Redesigning a minibinder for a LytTR family regulator

The target is a LytTR family transcriptional regulator from Emticicia, possibly just one domain of it: MTLLPNESLGFPCDFTESLRLNSKNQINTDDIVYLQSDWNYTNVHTIDNRIILSSFTLKILEKRIFDKAFIRINRGSLVNIKHIATIKDNGRGGEATMQNGSILPISRRKLNMVKKVFETTN

The starting design is an 89-residue minibinder: MSRALRRLRRRSLDRLRARFPDHNPGDYLDVVERVDRMRDPAEARRFRRRYFREGVRKLAEYIAATDDPEFREALRAERRLVREVLANL

The site spans strands and loops of the target. Aromatic Trp39 and Tyr41 sit beside Asp38 and Asn40, with Leu53, Ser55 and Phe56 nearby and a polar stretch running from Asn22 to Asn25. The binder meets this surface with helices 2, 3 and 4 and two loops.

All structures and outcomes here are computed predictions about the interface, not measurements. Each round mutates the best binder so far, called the reference.

Round 1. The mutations are Phe20 to Tyr, Gly26 to Asn and Tyr62 to Arg. Phe20 and Gly26 make little or no contact, while Tyr62, on helix 3, hydrogen-bonds to target Asp38 and rests against target Tyr41 and Leu53. On this prediction, the changes would make binding much weaker. Arg62 forms a salt bridge with target Asp38 and Asn26 reaches target Asn40, but backbone bonds to target Ser55 disappear. Losing the ring at position 62 may contribute.

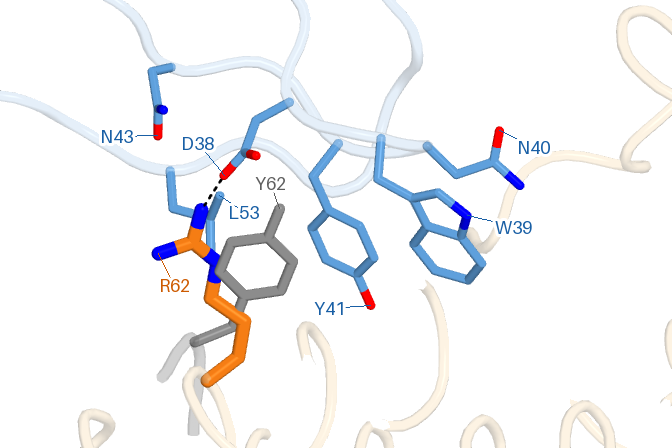
Tyr62 to Arg near target Asp38, Tyr41 and Leu53, with the old side chain gray, the new one orange and target residues blue. Dashes in these pictures mark polar contacts in a single prediction; the text counts only contacts that most of the models share.

Round 2. Asp68 to Pro comes with Leu75 to His and Glu78 to Lys. Loop residue Asp68 hydrogen-bonds to target Ser23 and Lys24, and the other two touch target Tyr41 from helix 4. Swapping these in is predicted to leave a much weaker binder. No reliable pose emerges, so the new contacts are unknown, though disturbing two patches at once is a plausible cause.

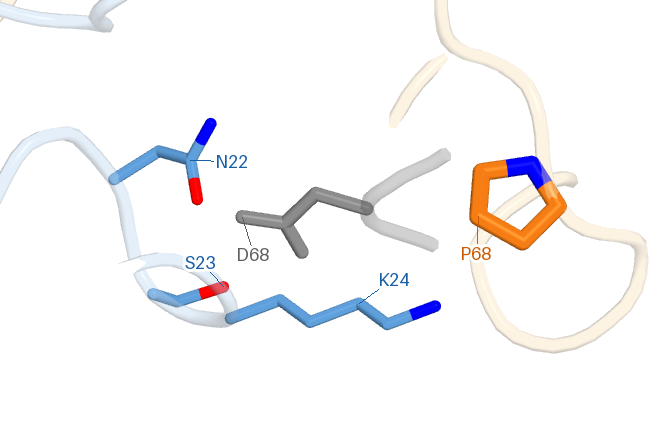
Asp68 to Pro, laid onto the reference pose beside target Asn22, Ser23 and Lys24.

Round 3. Tyr28 to Leu and Tyr62 to Thr replace rings that hydrogen-bond to target Asn40 and Asp38, respectively. For this variant, we'd expect binding to be weaker than the reference's. Leu28 lies against target Trp39, and Thr62 reaches only target Leu53. These smaller side chains probably cannot make up for the lost bonds and ring surface.

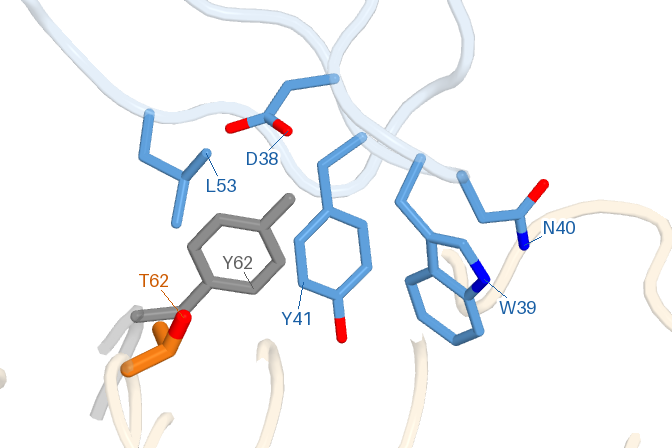
Tyr62 to Thr, with target Asp38, Tyr41 and Leu53.

Round 4. Gly55 to Trp alters a helix 3 position that grazes target Trp39, and Asp68 to Gln alters the loop contact with target Ser23 and Lys24. With both present, predicted binding appears greatly diminished. The binder cannot be placed with confidence, leaving no contacts to explain the result.

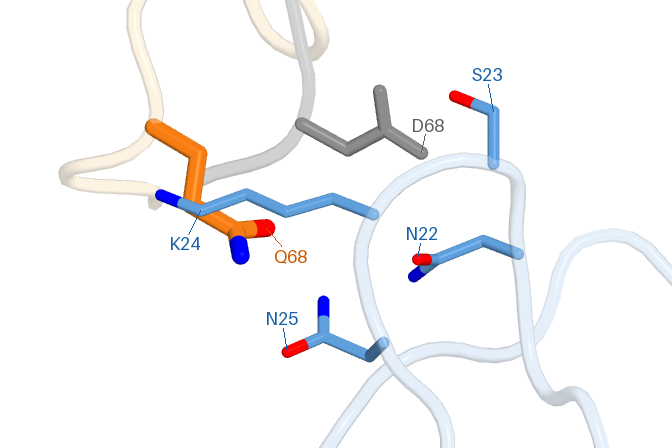
Asp68 to Gln, overlaid on the reference pose near target Asn22 through Asn25.

Round 5. Gly55 to Met is the only mutation, again at the edge of target Trp39. Modelled in complex with the target, this variant is seemingly no different as a binder, and it is not kept. Met55 settles against that tryptophan while binder Leu59 loses touch with it, suggesting an even trade of hydrophobic contacts.

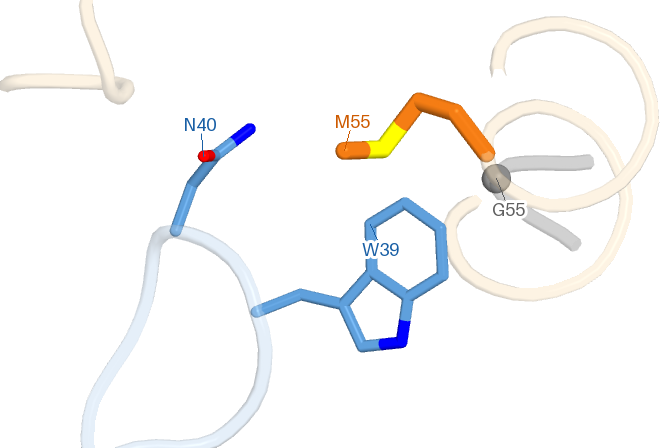
Gly55 to Met beside target Trp39 and Asn40.

Round 6. Tyr28 to Trp and Glu78 to Leu replace hydrogen-bond partners of target Asn40 and Tyr41, respectively. The pair leaves the design a weaker binder in the prediction. Trp28 still engages target Asn40, now bonding through its backbone, but Leu78 hardly reaches target Tyr41. The missing bond to that tyrosine is a likely cost.

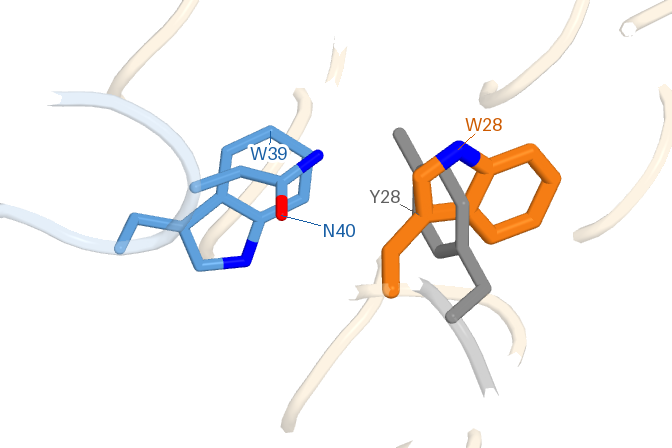
Tyr28 to Trp, with target Trp39 and Asn40.

Round 7. Asn24 to Asp is paired with Asp27 to Gly. Loop residue Asn24 shares a backbone hydrogen bond with target Ser55 and touches target Phe56 and Ile60, while Asp27, on helix 2, has no lasting contact. On this prediction, the pair would make binding stronger, and it enters the reference. Asp24 keeps only the Phe56 contact, and Gly27 skims target Asn40 and Thr57. Binder Asp30 gains a salt bridge to target Lys59, and binder Tyr51 a backbone bond to target Trp39, though binder Tyr28 and Asp67 lose bonds. Removing the side chain at 27 may let helix 2 settle more favorably.

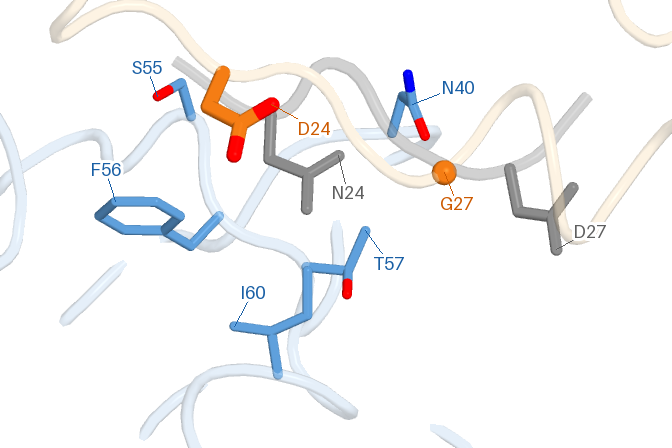
Asn24 to Asp and Asp27 to Gly among target Asn40, Ser55, Phe56, Thr57 and Ile60.

Round 8. Asp22 to Pro, Asp24 to Ser and Glu78 to Pro change residues touching target Ser23, Phe56 and Tyr41, respectively. Swapping them in is expected to give a much weaker binder. Ser24 holds its contact, but both prolines make little or none, and binder His23 lets go of target Tyr41. Proline restricts the backbone and lacks an amide hydrogen, so it may distort the loop or helix 4.

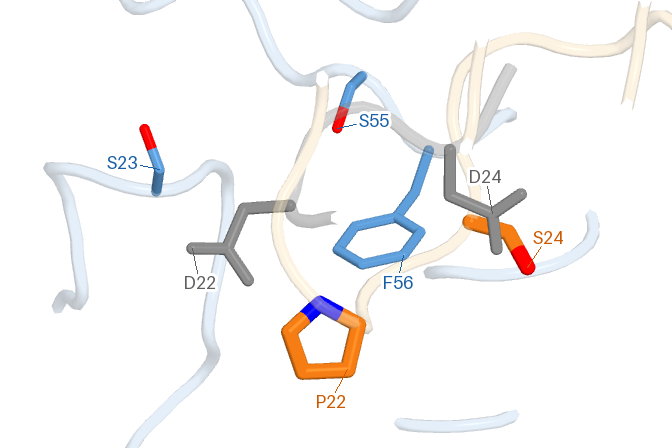
Asp24 to Ser and Asp22 to Pro near target Ser23, Ser55 and Phe56.

Round 9. Glu54 to Pro changes a helix 3 residue lying against target Trp39, and Glu78 to Thr changes a partner of target Tyr41. Here we'd expect weaker binding than the reference's. Both contacts fade, and the salt bridge to target Lys59 breaks, despite some gains elsewhere. Threonine is probably too short to reach, and proline may strain the helix.

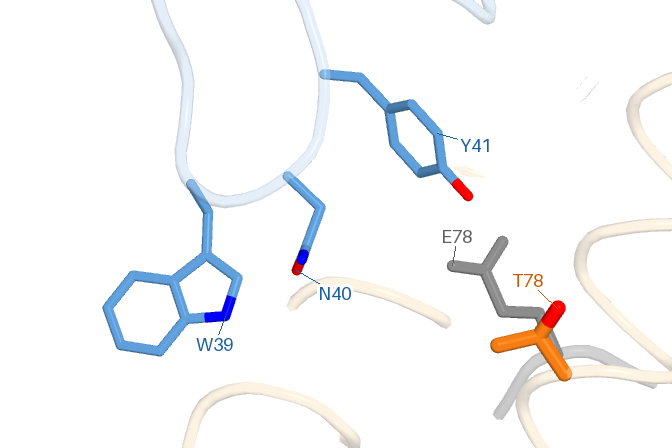
Glu78 to Thr, with target Trp39, Asn40 and Tyr41.

Round 10. His23 to Val, Asp24 to Ala and Gly26 to Tyr alter residues that meet target Tyr41, Phe56 and, faintly, Ser55. In their presence, computed binding appears essentially unaffected, so the reference stays. Val23 makes little contact, but the Ala24 backbone bonds to target Asn40 and Tyr41, and Tyr26 covers target Phe56 and Ile60. Gains and losses seem to cancel.

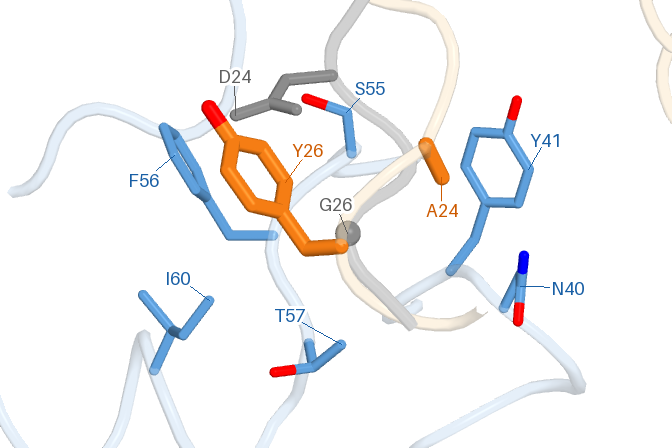
Asp24 to Ala and Gly26 to Tyr near target Asn40, Tyr41, Phe56 and Ile60, with the old binder laid onto the new pose.

Round 11. The mutations are Arg17 to Val, Ala65 to Arg and Phe71 to Arg. Only Phe71, on helix 4, has a steady contact, with target Leu53. Modelled in the complex, the variant is seemingly a stronger binder, and all three carry forward. Arg65 hydrogen-bonds to target Asn43 and leans on target Leu53. Arg71 bonds to that leucine's backbone and lies along target Asn22 and Lys24, while Val17 stays clear of the interface. Arginine's long stem and polar tip may suit this mixed surface, though no single mutation can be credited.

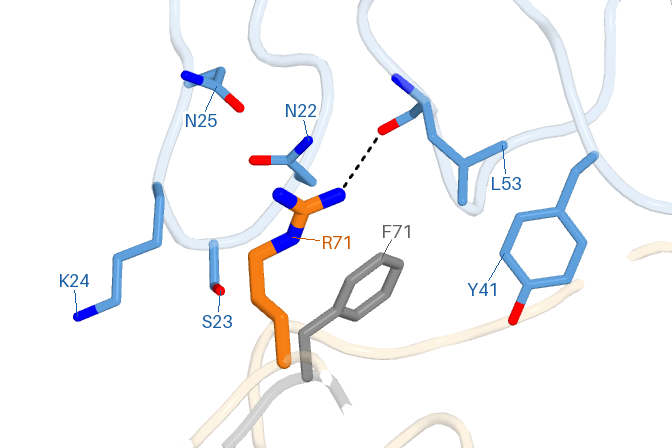
Phe71 to Arg among target Asn22, Lys24, Tyr41 and Leu53.

Round 12. His23 to Phe replaces a loop residue that touches and hydrogen-bonds to target Tyr41. The mutation leaves the design a stronger predicted binder and joins the reference. Phe23 has no steady target contact, so direct interactions don't explain the gain. Its neighbor Asp22 adds hydrogen bonds to target Ser23, hinting at a better-positioned loop.

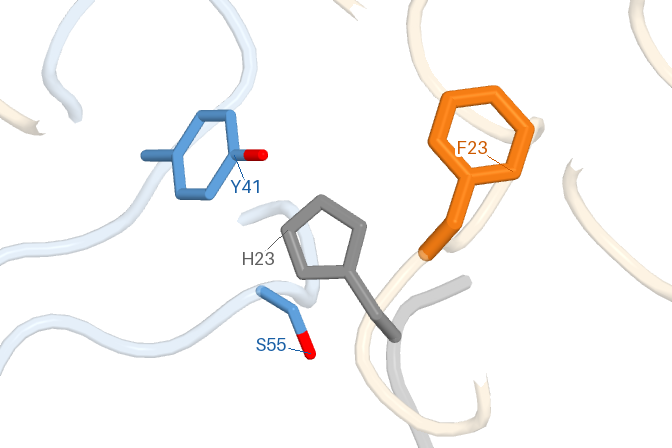
His23 to Phe, with target Tyr41 and Ser55.

Round 13. Asp24 to Leu, Gly27 to Tyr and Arg34 to Gln come together. Asp24 touches target Phe56, Gly27 brushes target Asn40 and Thr57, and Arg34 has no stable target partner. On this prediction, they would make binding much weaker. Leu24 and Tyr27 rest on target Phe56 and Thr57, but the bridge from binder Asp30 to target Lys59 is gone. Bulk at 27 may hold helix 2 away, consistent with round 7.

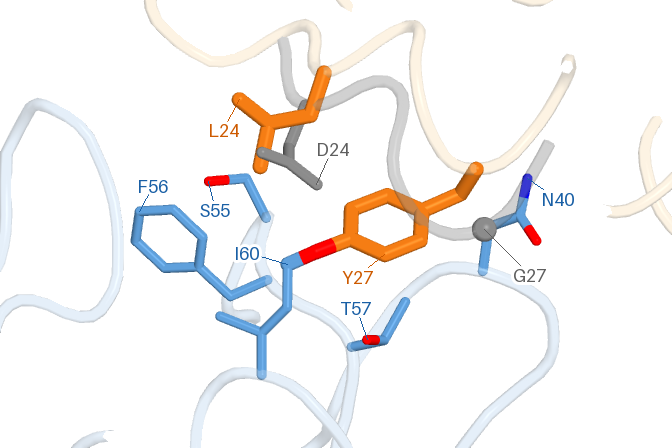
Asp24 to Leu and Gly27 to Tyr beside target Asn40, Phe56 and Thr57.

Round 14. The mutations are Tyr28 to Gln, Asp30 to Ser and Arg71 to Asn. Tyr28 now sits against target Trp39, Asp30 pairs with target Lys59, and Arg71 spans target Asn22, Lys24 and Leu53. Swapping in all three is predicted to leave a far weaker binder. There is no dependable pose to inspect, but giving up a ring and two charged contacts together may be too much.

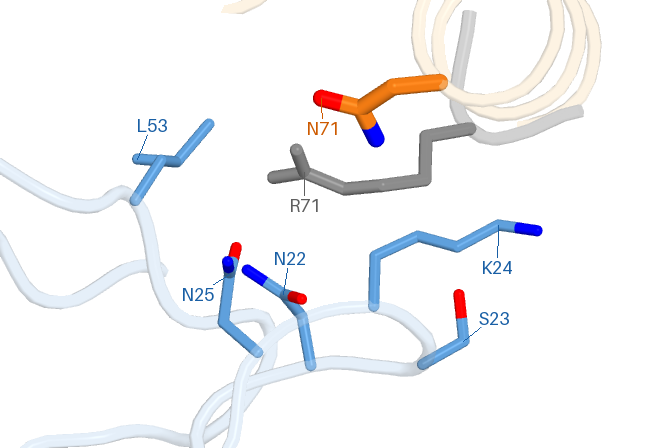
Arg71 to Asn, laid onto the reference pose near target Asn22, Lys24 and Leu53.

Round 15. Asp22 to Glu and Glu78 to Leu change residues that hydrogen-bond to target Ser23 and Tyr41, respectively. For this variant, we'd expect binding far below the reference's. Both new side chains touch the same partners without those bonds, although Glu22 keeps a backbone bond to target Ser55. Side-chain length at 22 and polarity at 78 may both matter.

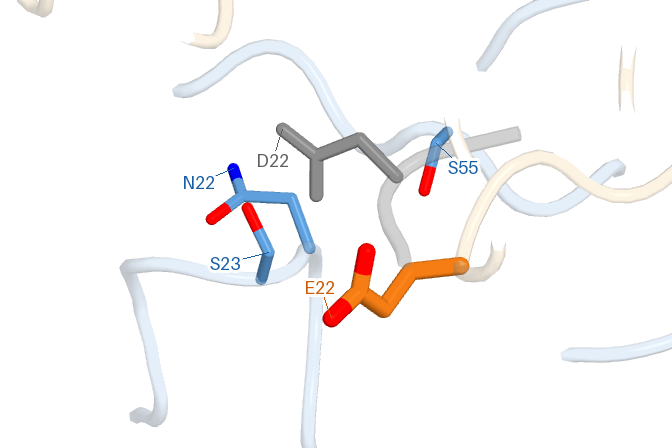
Asp22 to Glu, with target Asn22, Ser23 and Ser55.

Round 16. Tyr62 to Leu and Arg65 to Leu replace helix 3 residues that hydrogen-bond to target Asp38 and Asn43. With both leucines present, modelled binding appears sharply diminished. Leu62 still meets target Tyr41 and Leu53, but Leu65 makes only glancing contact. The pose shifts, and bonds to target Ser23, Ser55 and Lys59 are lost too. The original polar groups probably help keep the binder aligned.

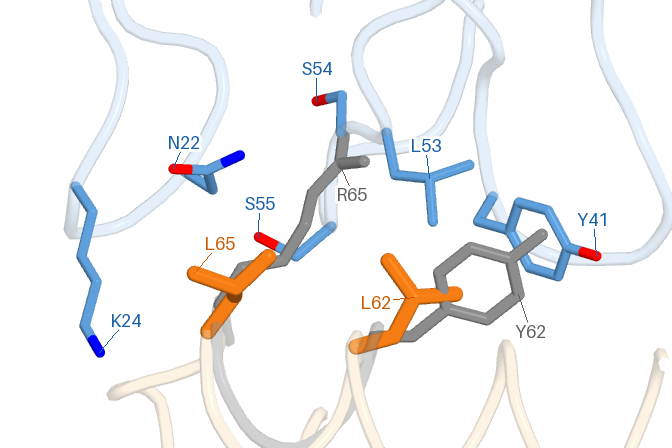
Tyr62 to Leu and Arg65 to Leu near target Lys24, Tyr41 and Leu53, with the old binder laid onto the new pose.

The best design is the one from round 12, with a confidently modelled interface and much stronger predicted binding than the start. It carries Arg17 to Val, His23 to Phe, Asn24 to Asp, Asp27 to Gly, Ala65 to Arg and Phe71 to Arg.

Its sequence is: MSRALRRLRRRSLDRLVARFPDFDPGGYLDVVERVDRMRDPAEARRFRRRYFREGVRKLAEYIARTDDPERREALRAERRLVREVLANL

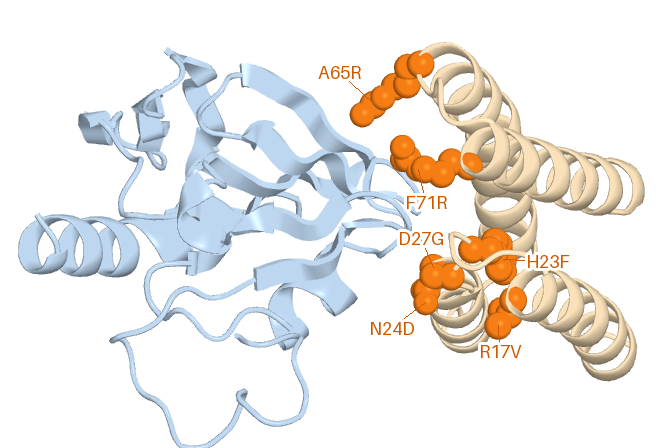
The final complex, with the target pale blue, the binder pale orange and side chains that differ from the start as orange spheres.

For this target, the predictions favor a binder that surrounds the exposed aromatic rings and bonds to the polar groups beside them. Binder Tyr28, Tyr51, Glu54, Lys58 and Leu59 gather around target Trp39, with Lys58 also pairing with target Asp38. Binder position 62 favors tyrosine, which both bonds to target Asp38 and covers target Tyr41 and Leu53. Position 78 favors glutamate for its bond to target Tyr41. Every variant replacing either fares worse, though always alongside other mutations.

Around that center, the predictions favor binder arginines at 65 and 71 near target Leu53, a short acid at 22 for target Ser23, an acid at 30 for target Lys59, and acids at 68 and 70 for target Lys24. They also favor phenylalanine at binder position 23 and glycine at 27, the latter introduced with aspartate at 24. On the evidence of combined mutations, they argue against prolines at the interface, bulk at 27, and trading the hydrogen-bonding side chains at 62, 65 and 78 for purely hydrophobic ones.